# Side-chain swaps in a minibinder against a LytR family transcriptional regulator

The target was a LytR family transcriptional regulator from Bifidobacterium.

Target sequence: MSIIFRANPELADGEVNVIVEAASPTPAVSALMRSVEAIGQTASATIPIETANRLEIVRKSAIVTIAVHGEDLLVRTTSQTLTTRNRLVKLMAKLPVRDFVQISRQAVINLRHLESLEASYSGNMTARLSGDIRETVSRRYVPALREALEA

Starting binder sequence: SNFNEEDGLEIRTKMEGNRLYIFIKSRKGPKSVLLAILRIKNLIEEEYPDLGLTVYFYSKSKLKALQ

Predicted structure:
């Protein structure tokens, strides 16, 4: 897989064009198209989270972190922790782009709950979040997080 | 076309043969565009790593975080 970033001076500052080329037309590319469309379709303040016992209606603003735990996701909110069978990027597709940022291969934070960042010896950072929750920002994800915070 | 009022993003898609085109427009400026790029990049890398895709991101100027 190749990912290439190019400048096009004919675009406005708020515009991006993405071209995804496959070797052949496949159902996987159609599935990708649907996942991208989902990013643009949600306006709801809440998200349904299916747990073992019930469907929980959760306010997106109350979500602090989402982390992979085995085959499940742990969704930490301001009031509770929920366990749901899902894939991280699929759940993220239903969440505001501006607020939810990946901090490692397996973890996402809500920037509205970010209170501080501290550097560590390894090039990682420690994020402190609402409720004194602490998460490690992997070195590889630090540049993107800093950019999201500075813009 | 799809529009997210909370993020100020308009996202349109088009399939032509073996190509998927994604057109993103932000009403809230370059921060929302950067975050949308990162969201799409992560989705492709995590869900479709083995398809041999070539993905081009075009913006007015190169963004430092993406280089």
């Amino acid at each position: 897989m190749s990912i290439i970033f190019r400048a096009n001076p004919e675009l406005a500052d708020g515009e991006v064009n993405v071209i995804v080329e496959a070797a052949s037309p496949t159902p996987a590319v159609s599935a990708l198209m649907r996942s991208v469309e989902a990013i643009g379709q949600t306006a709801s303040a809440t998200i349904p989270i299916e747990t073992a016992n019930r469907l929980e209606i959760v306010r997106k603003s109350a979500i602090v972190t989402i982390a992979v735990h085995g085959e499940d996701l742990l969704v930490r909110t301001t009031s509770q922790t929920l366990t749901t069978r899902n894939r991280l990027v699929k759940l993220m597709a239903k969440l505001p782009v501006r607020d939810f940022v990946q901090i490692s291969r397996q973890a996402v934070i809500n920037l509205r709950h970010l209170e501080s960042l501290e550097a560590s010896y390894s090039g990682n950072m420690t994020a402190r979040l609402s409720g004194d929750i602490r998460e490690t920002v992997s070195r590889r994800y630090v540049p993107a997080l800093r950019e999201a915070l500075e813009a | 076309s799809n529009f997210n009022e909370e993020d100020g993003l308009e996202i349109r898609t088009k399939m032509e043969g073996n190509r998927l085109y994604i057109f993103i427009k932000s009403r809230k400026g370059p921060k929302s565009v950067l975050l949308a790029i990162l969201r799409i990049k992560n989705l492709i890398e995590e869900e479709y790593p083995d398809l041999g895709l070539t993905v081009y991101f075009y913006s007015k100027s190169k963004l430092k975080a993406l280089q």

All structures and binding outcomes here are predictions, with no experimental measurements behind them.

## Round 1: N18W and I40L

If tested, a binder carrying N18W and I40L was expected to come out level with the starting design, which remained the parent sequence for further swaps. In a binder loop, W18 kept the backbone pairing with target A22 and reached P25, but lost the asparagine's side-chain hydrogen bond to A22. In the binder's second helix, I40 had only brushed target V36 and I39, whereas L40 rested against target V18. These gains and losses may have offset one another.

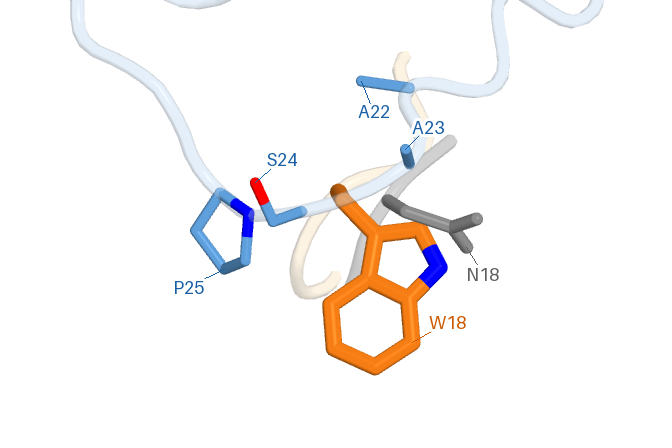
N18W beside target A22, A23, S24 and P25, with the old side chain in gray, the new one in orange and target residues in blue. Throughout, dashed lines are the polar contacts of just the one model drawn; the discussion ignores those that don't recur across predictions.

## Round 2: Y58F

Within the binder, Y58F left predicted affinity about the same and was not kept. This third-strand tyrosine had hydrogen-bonded to target R6 and touched N8. Phenylalanine did neither, but still lay against target R6, N17 and I19 and kept the backbone bond to N17. The hydroxyl therefore appeared dispensable.

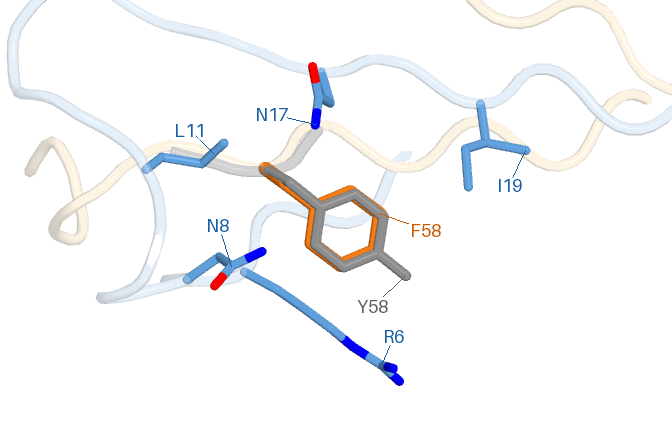
Y58F among target R6, N8, N17 and I19.

## Round 3: N4Q and V33G

With N4Q and V33G, modelled binding was essentially unaffected, and the parent sequence stood. In the binder's first helix, N4 had made a backbone hydrogen bond with target G40, while Q4 found no lasting partner. In the second helix, G33 gave up the valine's packing against target G14 and V16, leaving only a glancing contact with V16. Neither original side chain seemed essential.

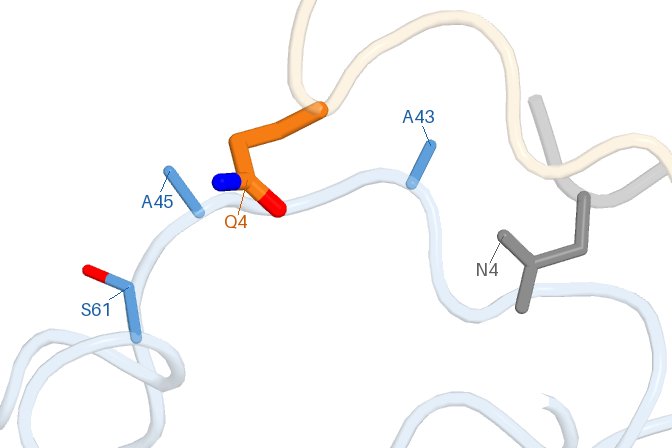
N4Q near target A43, A45 and S61, with the old binder laid onto the new pose.

## Round 4: I22L and E47R

The variant with I22L and E47R was predicted to bind much like the parent sequence and was set aside. On the binder's second strand, leucine reproduced the isoleucine's contacts with target V18 and V36. In the second helix, R47 replaced a salt bridge to target R87 with two neighboring positive charges and lost contact with target V89. The contacts did not explain why this reversal was tolerated.

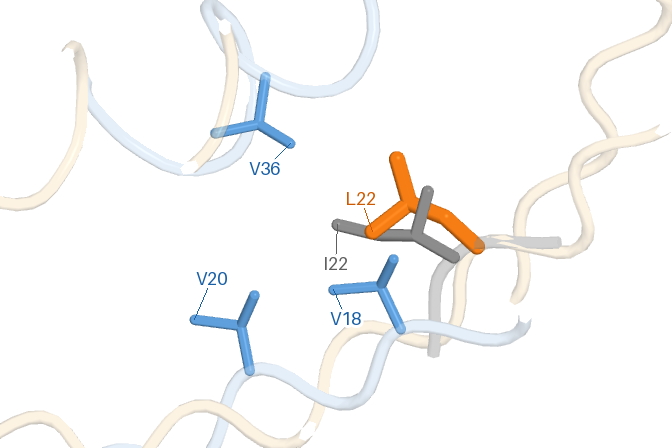
I22L with target V18, V20 and V36.

## Round 5: S32I and A36V

If tested, S32I with A36V was expected to come out ahead of the parent sequence, and both swaps were carried forward. The small original residues, a turn apart on the binder's second helix, had scarcely reached target V97. Both replacements packed against it, and I32 also met target R98. Binder D7 gained a salt bridge to R98 while losing a hydrogen bond to the V97 backbone. Fuller burial of the nonpolar V97 was a plausible cause, although the share of each swap was unresolved.

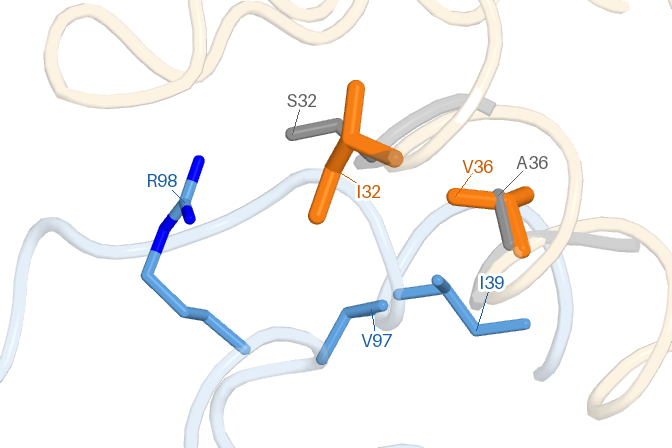
S32I and A36V with target I39, V97 and R98.

## Round 6: N42F

The N42F swap increased the binder's predicted affinity for the target and joined the parent sequence. From the second helix, asparagine had only grazed target V89 and Q102. Phenylalanine settled against target L88, V89, M92 and Q102, and binder E47 gained a salt bridge to target K90. Because it was made alone, the swap could take the credit, probably because a large ring covered this mostly hydrophobic patch better than a short polar amide.

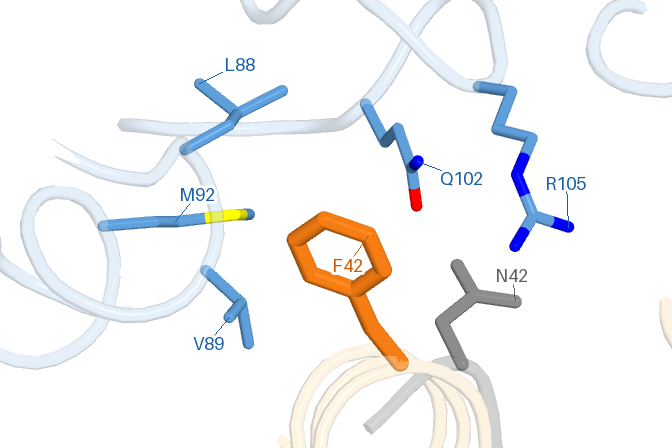
N42F among target L88, V89, M92 and Q102.

## Round 7: N2I and V55Y

With N2I and V55Y, computed binding suffered severely, and the pair was dropped. In the binder's first helix, I2 stayed beside target E37 and Q41 but lost the hydrogen bonds to both. On the third strand, V55 had paired its backbone with target S2 and I4 and rested against V20. Y55 kept these contacts and added target M1 and I3. The bulky ring may have crowded the junction of the strands, but its effect could not be separated from that of N2I.

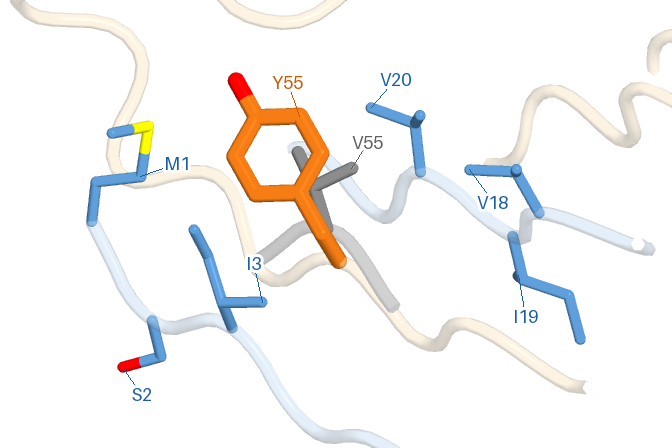
V55Y with target M1, S2, I3 and V20.

## Round 8: L38V

The L38V variant was predicted to be a weaker binder than the parent sequence, so leucine stayed. At this second-helix position, both side chains made only marginal contact with target A144, which left the result largely unexplained. Valine's lower helix propensity may have contributed, as may the new proximity of binder K41 to the like-charged target R140.

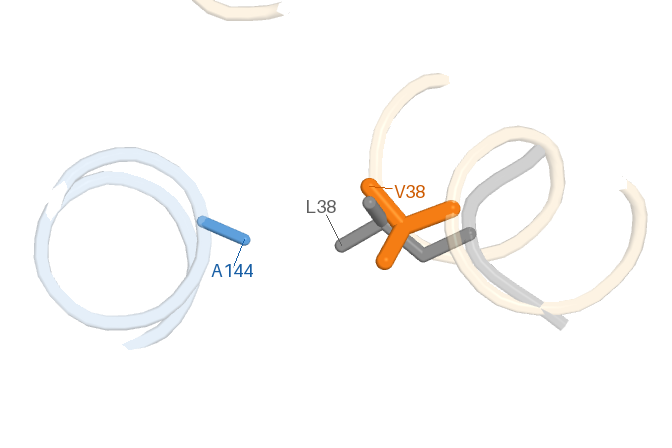
L38V beside target A144.

## Round 9: K25Q and K31V

In a test, K25Q with K31V was expected to finish level with the parent sequence, and neither was retained. On the binder's second strand, Q25 lay against target E15 as the lysine had. In the second helix, V31 likewise preserved contact with target A151. Neither site appeared to require a positive charge.

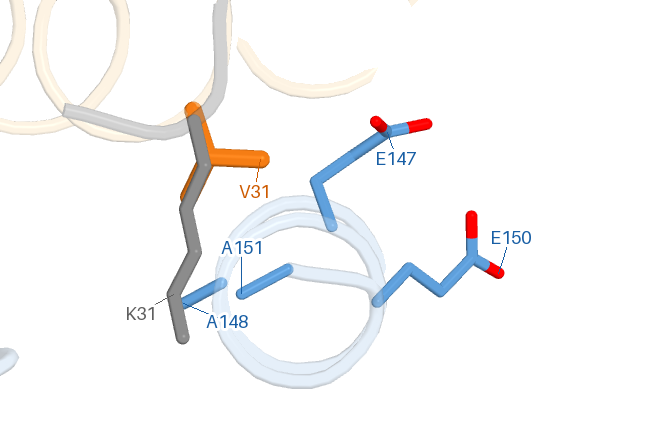
K31V near target E147, A148, E150 and A151.

## Round 10: V55E

Within the binder, V55E sharply decreased predicted affinity and was discarded. The third strand kept its backbone bonds to target S2 and I4, but the side chain left target V20 for M1. Binder K41 and E45 also lost contact with target F5 and I3, respectively. A carboxylate is costly to bury among nonpolar groups. Together with the tyrosine variant, this suggested a site suited to a compact hydrophobic residue, where backbone pairing alone was insufficient.

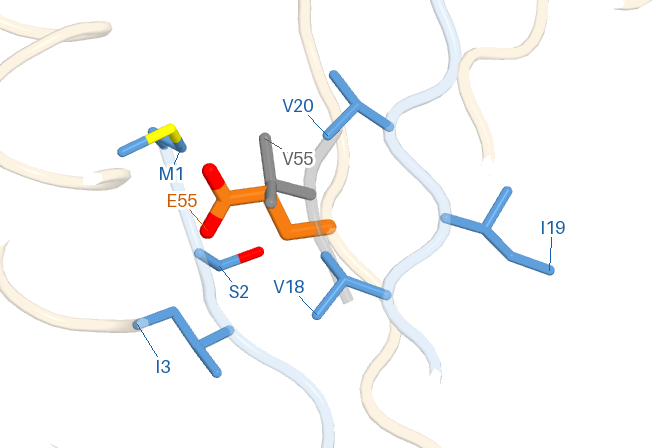
V55E with target M1, S2, I3 and V20.

## Round 11: L38F and K41A

Predicted binding suffered under L38F and K41A, leaving the parent sequence in place. Both lay on the binder's second helix. F38 engaged target A144 and E147, where leucine had hardly touched A144, but A41 lost the lysine's packing against target I3 and F5. Lysine's long hydrocarbon stem can cover such nonpolar residues, so its removal was one possible cause; the replacement of L38, already unfavorable with valine, was another.

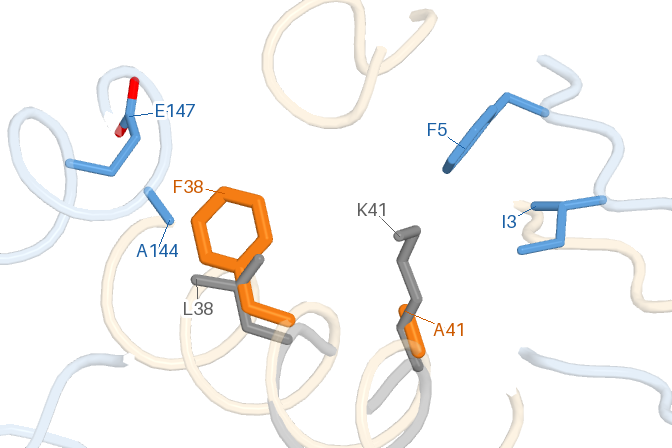
L38F and K41A with target I3, F5, A144 and E147.

## Round 12: P49G and L63F

The variant with P49G and L63F was modelled as a stronger binder than the parent sequence and took its place. Both swaps lay in binder loops. L63 had made no consistent contact, whereas F63 lay against target E147, and G49 merely skimmed target M1, as proline had. Binder L20 and I37 also gained contacts with target V20 and F5, respectively. The added aromatic surface, a more flexible loop at glycine, or both could have been responsible.

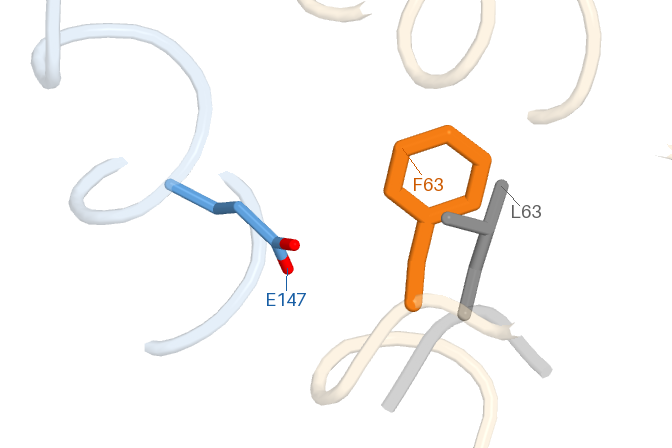
L63F beside target E147.

## Round 13: V36L

If tested, V36L was expected to match the parent sequence, which kept its valine. The longer leucine on the binder's second helix held the contact with target V97 and extended to target V16, while binder M15 and L20 lost contact with target M33 and L32, respectively. Either aliphatic side chain seemed adequate to cover V97.

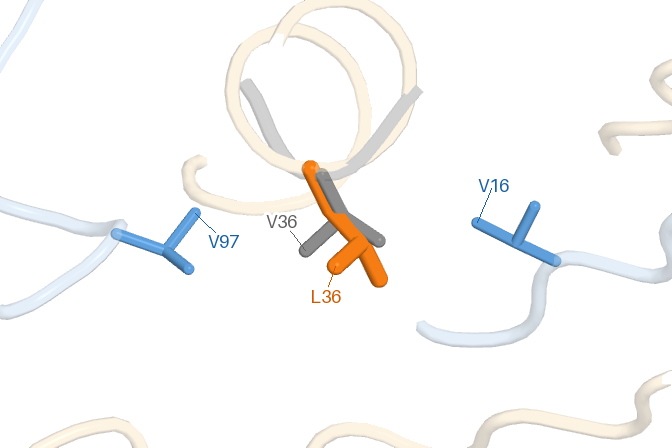
V36L with target V16 and V97.

## Round 14: S59T

The S59T swap did not appreciably alter computed affinity and was not adopted. At the end of the binder's third strand, both residues made backbone hydrogen bonds with target R6 and N8. Threonine, larger by a methyl group, also touched target V16. The position probably contributed mainly through its backbone.

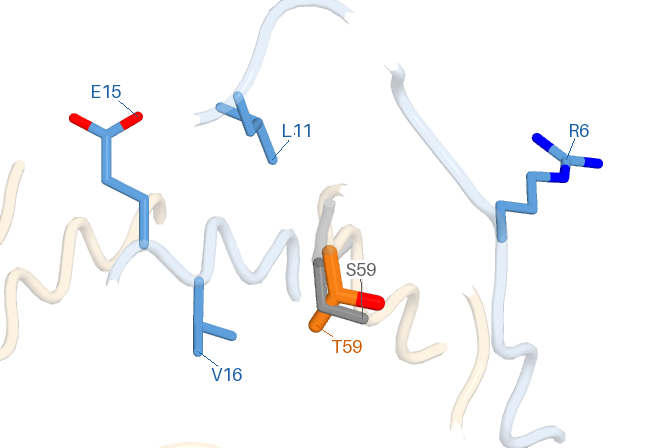
S59T among target R6, L11, E15 and V16.

## Round 15: D7E

As for D7E, predicted binding was little affected, and aspartate was retained. From the binder's first helix, D7 had hydrogen-bonded to target T42. The longer E7 kept that bond, packed against target P96 and V97, bonded to the backbone of V97 and R98, and formed a salt bridge with R98. Binder L35 meanwhile lost contact with target A148. The cost of stripping water from the polar groups may have cancelled the benefit of their new bonds.

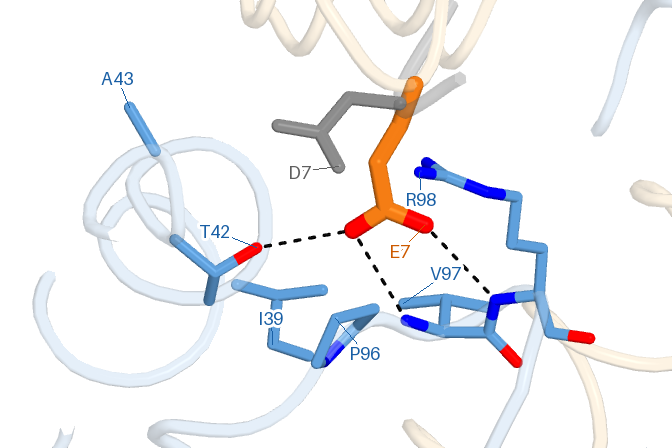
D7E with target T42, P96, V97 and R98.

## Round 16: L35G and F42L

The variant with L35G and F42L was predicted to bind more weakly than the parent sequence and went no further. Both swaps shrank side chains on the binder's second helix. L35 had covered target V97, R98, V101 and A148, whereas glycine only just reached V97. L42 kept target V89 and Q102 but lost L88 and M92. Reduced hydrophobic burial at either site, or a helix loosened by glycine, could have accounted for the decline.

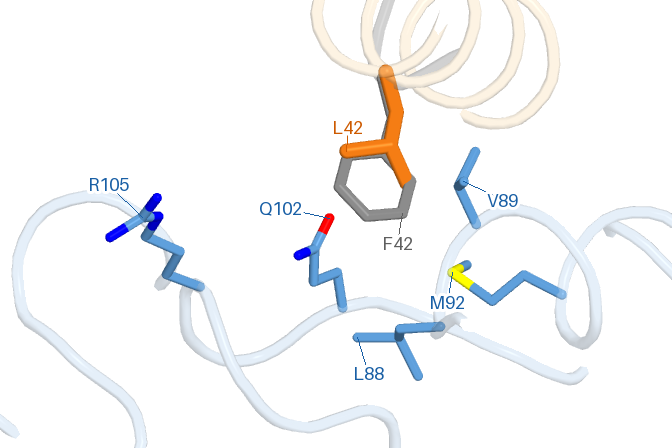
F42L among target L88, V89, M92 and Q102.

## Round 17: F42N and E45V

If tested, F42N with E45V was expected to fall behind the parent sequence, which was kept. On the binder's second helix, N42 offered a hydrogen bond to target Q102 in place of the ring's broad packing. V45 still touched target M1 but lost the glutamate's contact with I3. The result agreed with the preference for phenylalanine in round 6, although E45V may have added a cost of its own.

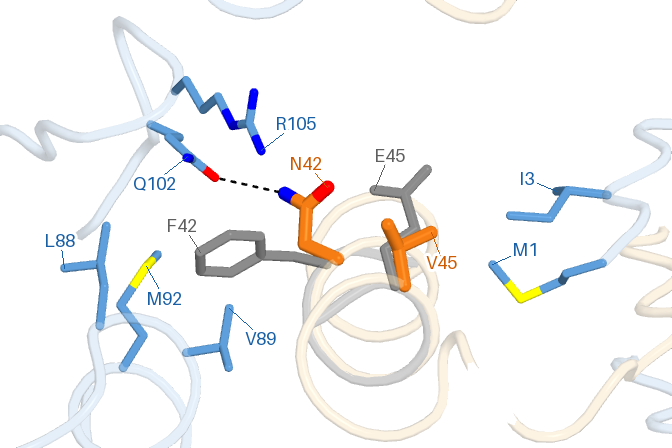
F42N and E45V with target M1, I3, L88, V89, M92 and Q102.

## Round 18: L43I

Within the binder, L43I left modelled affinity about unchanged and was not carried forward. This second-helix leucine had contacted target L32, S35, V36 and V89. Isoleucine kept V89 and exchanged the others for target I39, suggesting that this largely nonpolar surface could accommodate either shape.

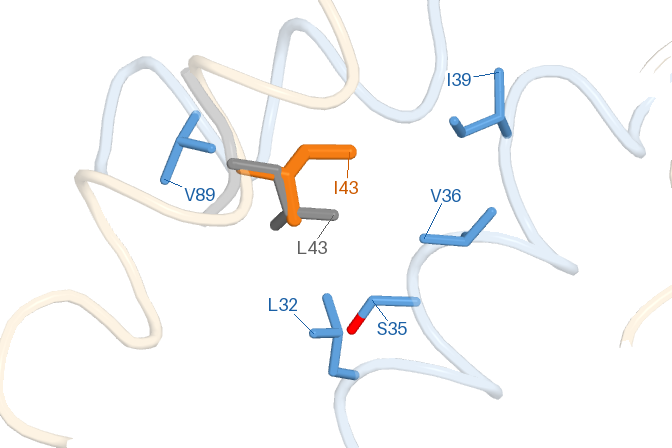
L43I among target L32, S35, V36, I39 and V89.

## The best design and what the target favored

The best design overall came from round 12. It carried S32I, A36V, N42F, P49G and L63F, and it was predicted to bind far better than the start, with a confidently modelled interface.

Final binder sequence: SNFNEEDGLEIRTKMEGNRLYIFIKSRKGPKIVLLVILRIKFLIEEEYGDLGLTVYFYSKSKFKALQ

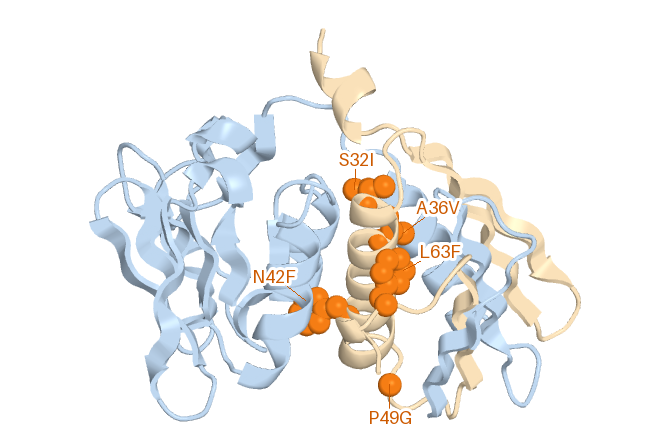
The whole final complex, with the target in pale blue, the binder in pale orange and side chains that differ from the start as orange spheres.

The modelled interface rested on strand pairing. The binder's second strand bonded along target G14 to V20, and its third strand ran between target S2 to N8 and N17 to E21. Within this sheet, the predictions strongly favored compact, nonpolar valine at binder position 55, while accepting conservative swaps at 22, 58 and 59.

The binder's second helix supplied much of the side-chain packing, along with hydrogen bonds to the target backbone from R39, which was never varied. The predictions favored phenylalanine at 42, against target L88, V89 and M92, and aliphatic residues at 32, 35 and 36 around target V97. They also favored keeping binder L38 and K41, and combining G49 with F63 in the loops. Of these preferences, only those at 38 and 42 were isolated by single swaps.

The predictions argued against charge, and probably bulk, at binder position 55, and against trimming the helix side chains at 35, 38, 41 and 42. Individual hydrogen bonds and salt bridges at binder positions 7, 18, 47 and 58 came and went with little computed effect. What the predictions favored was well-fitted hydrophobic cover of the target's nonpolar patches, built on intact strand pairing.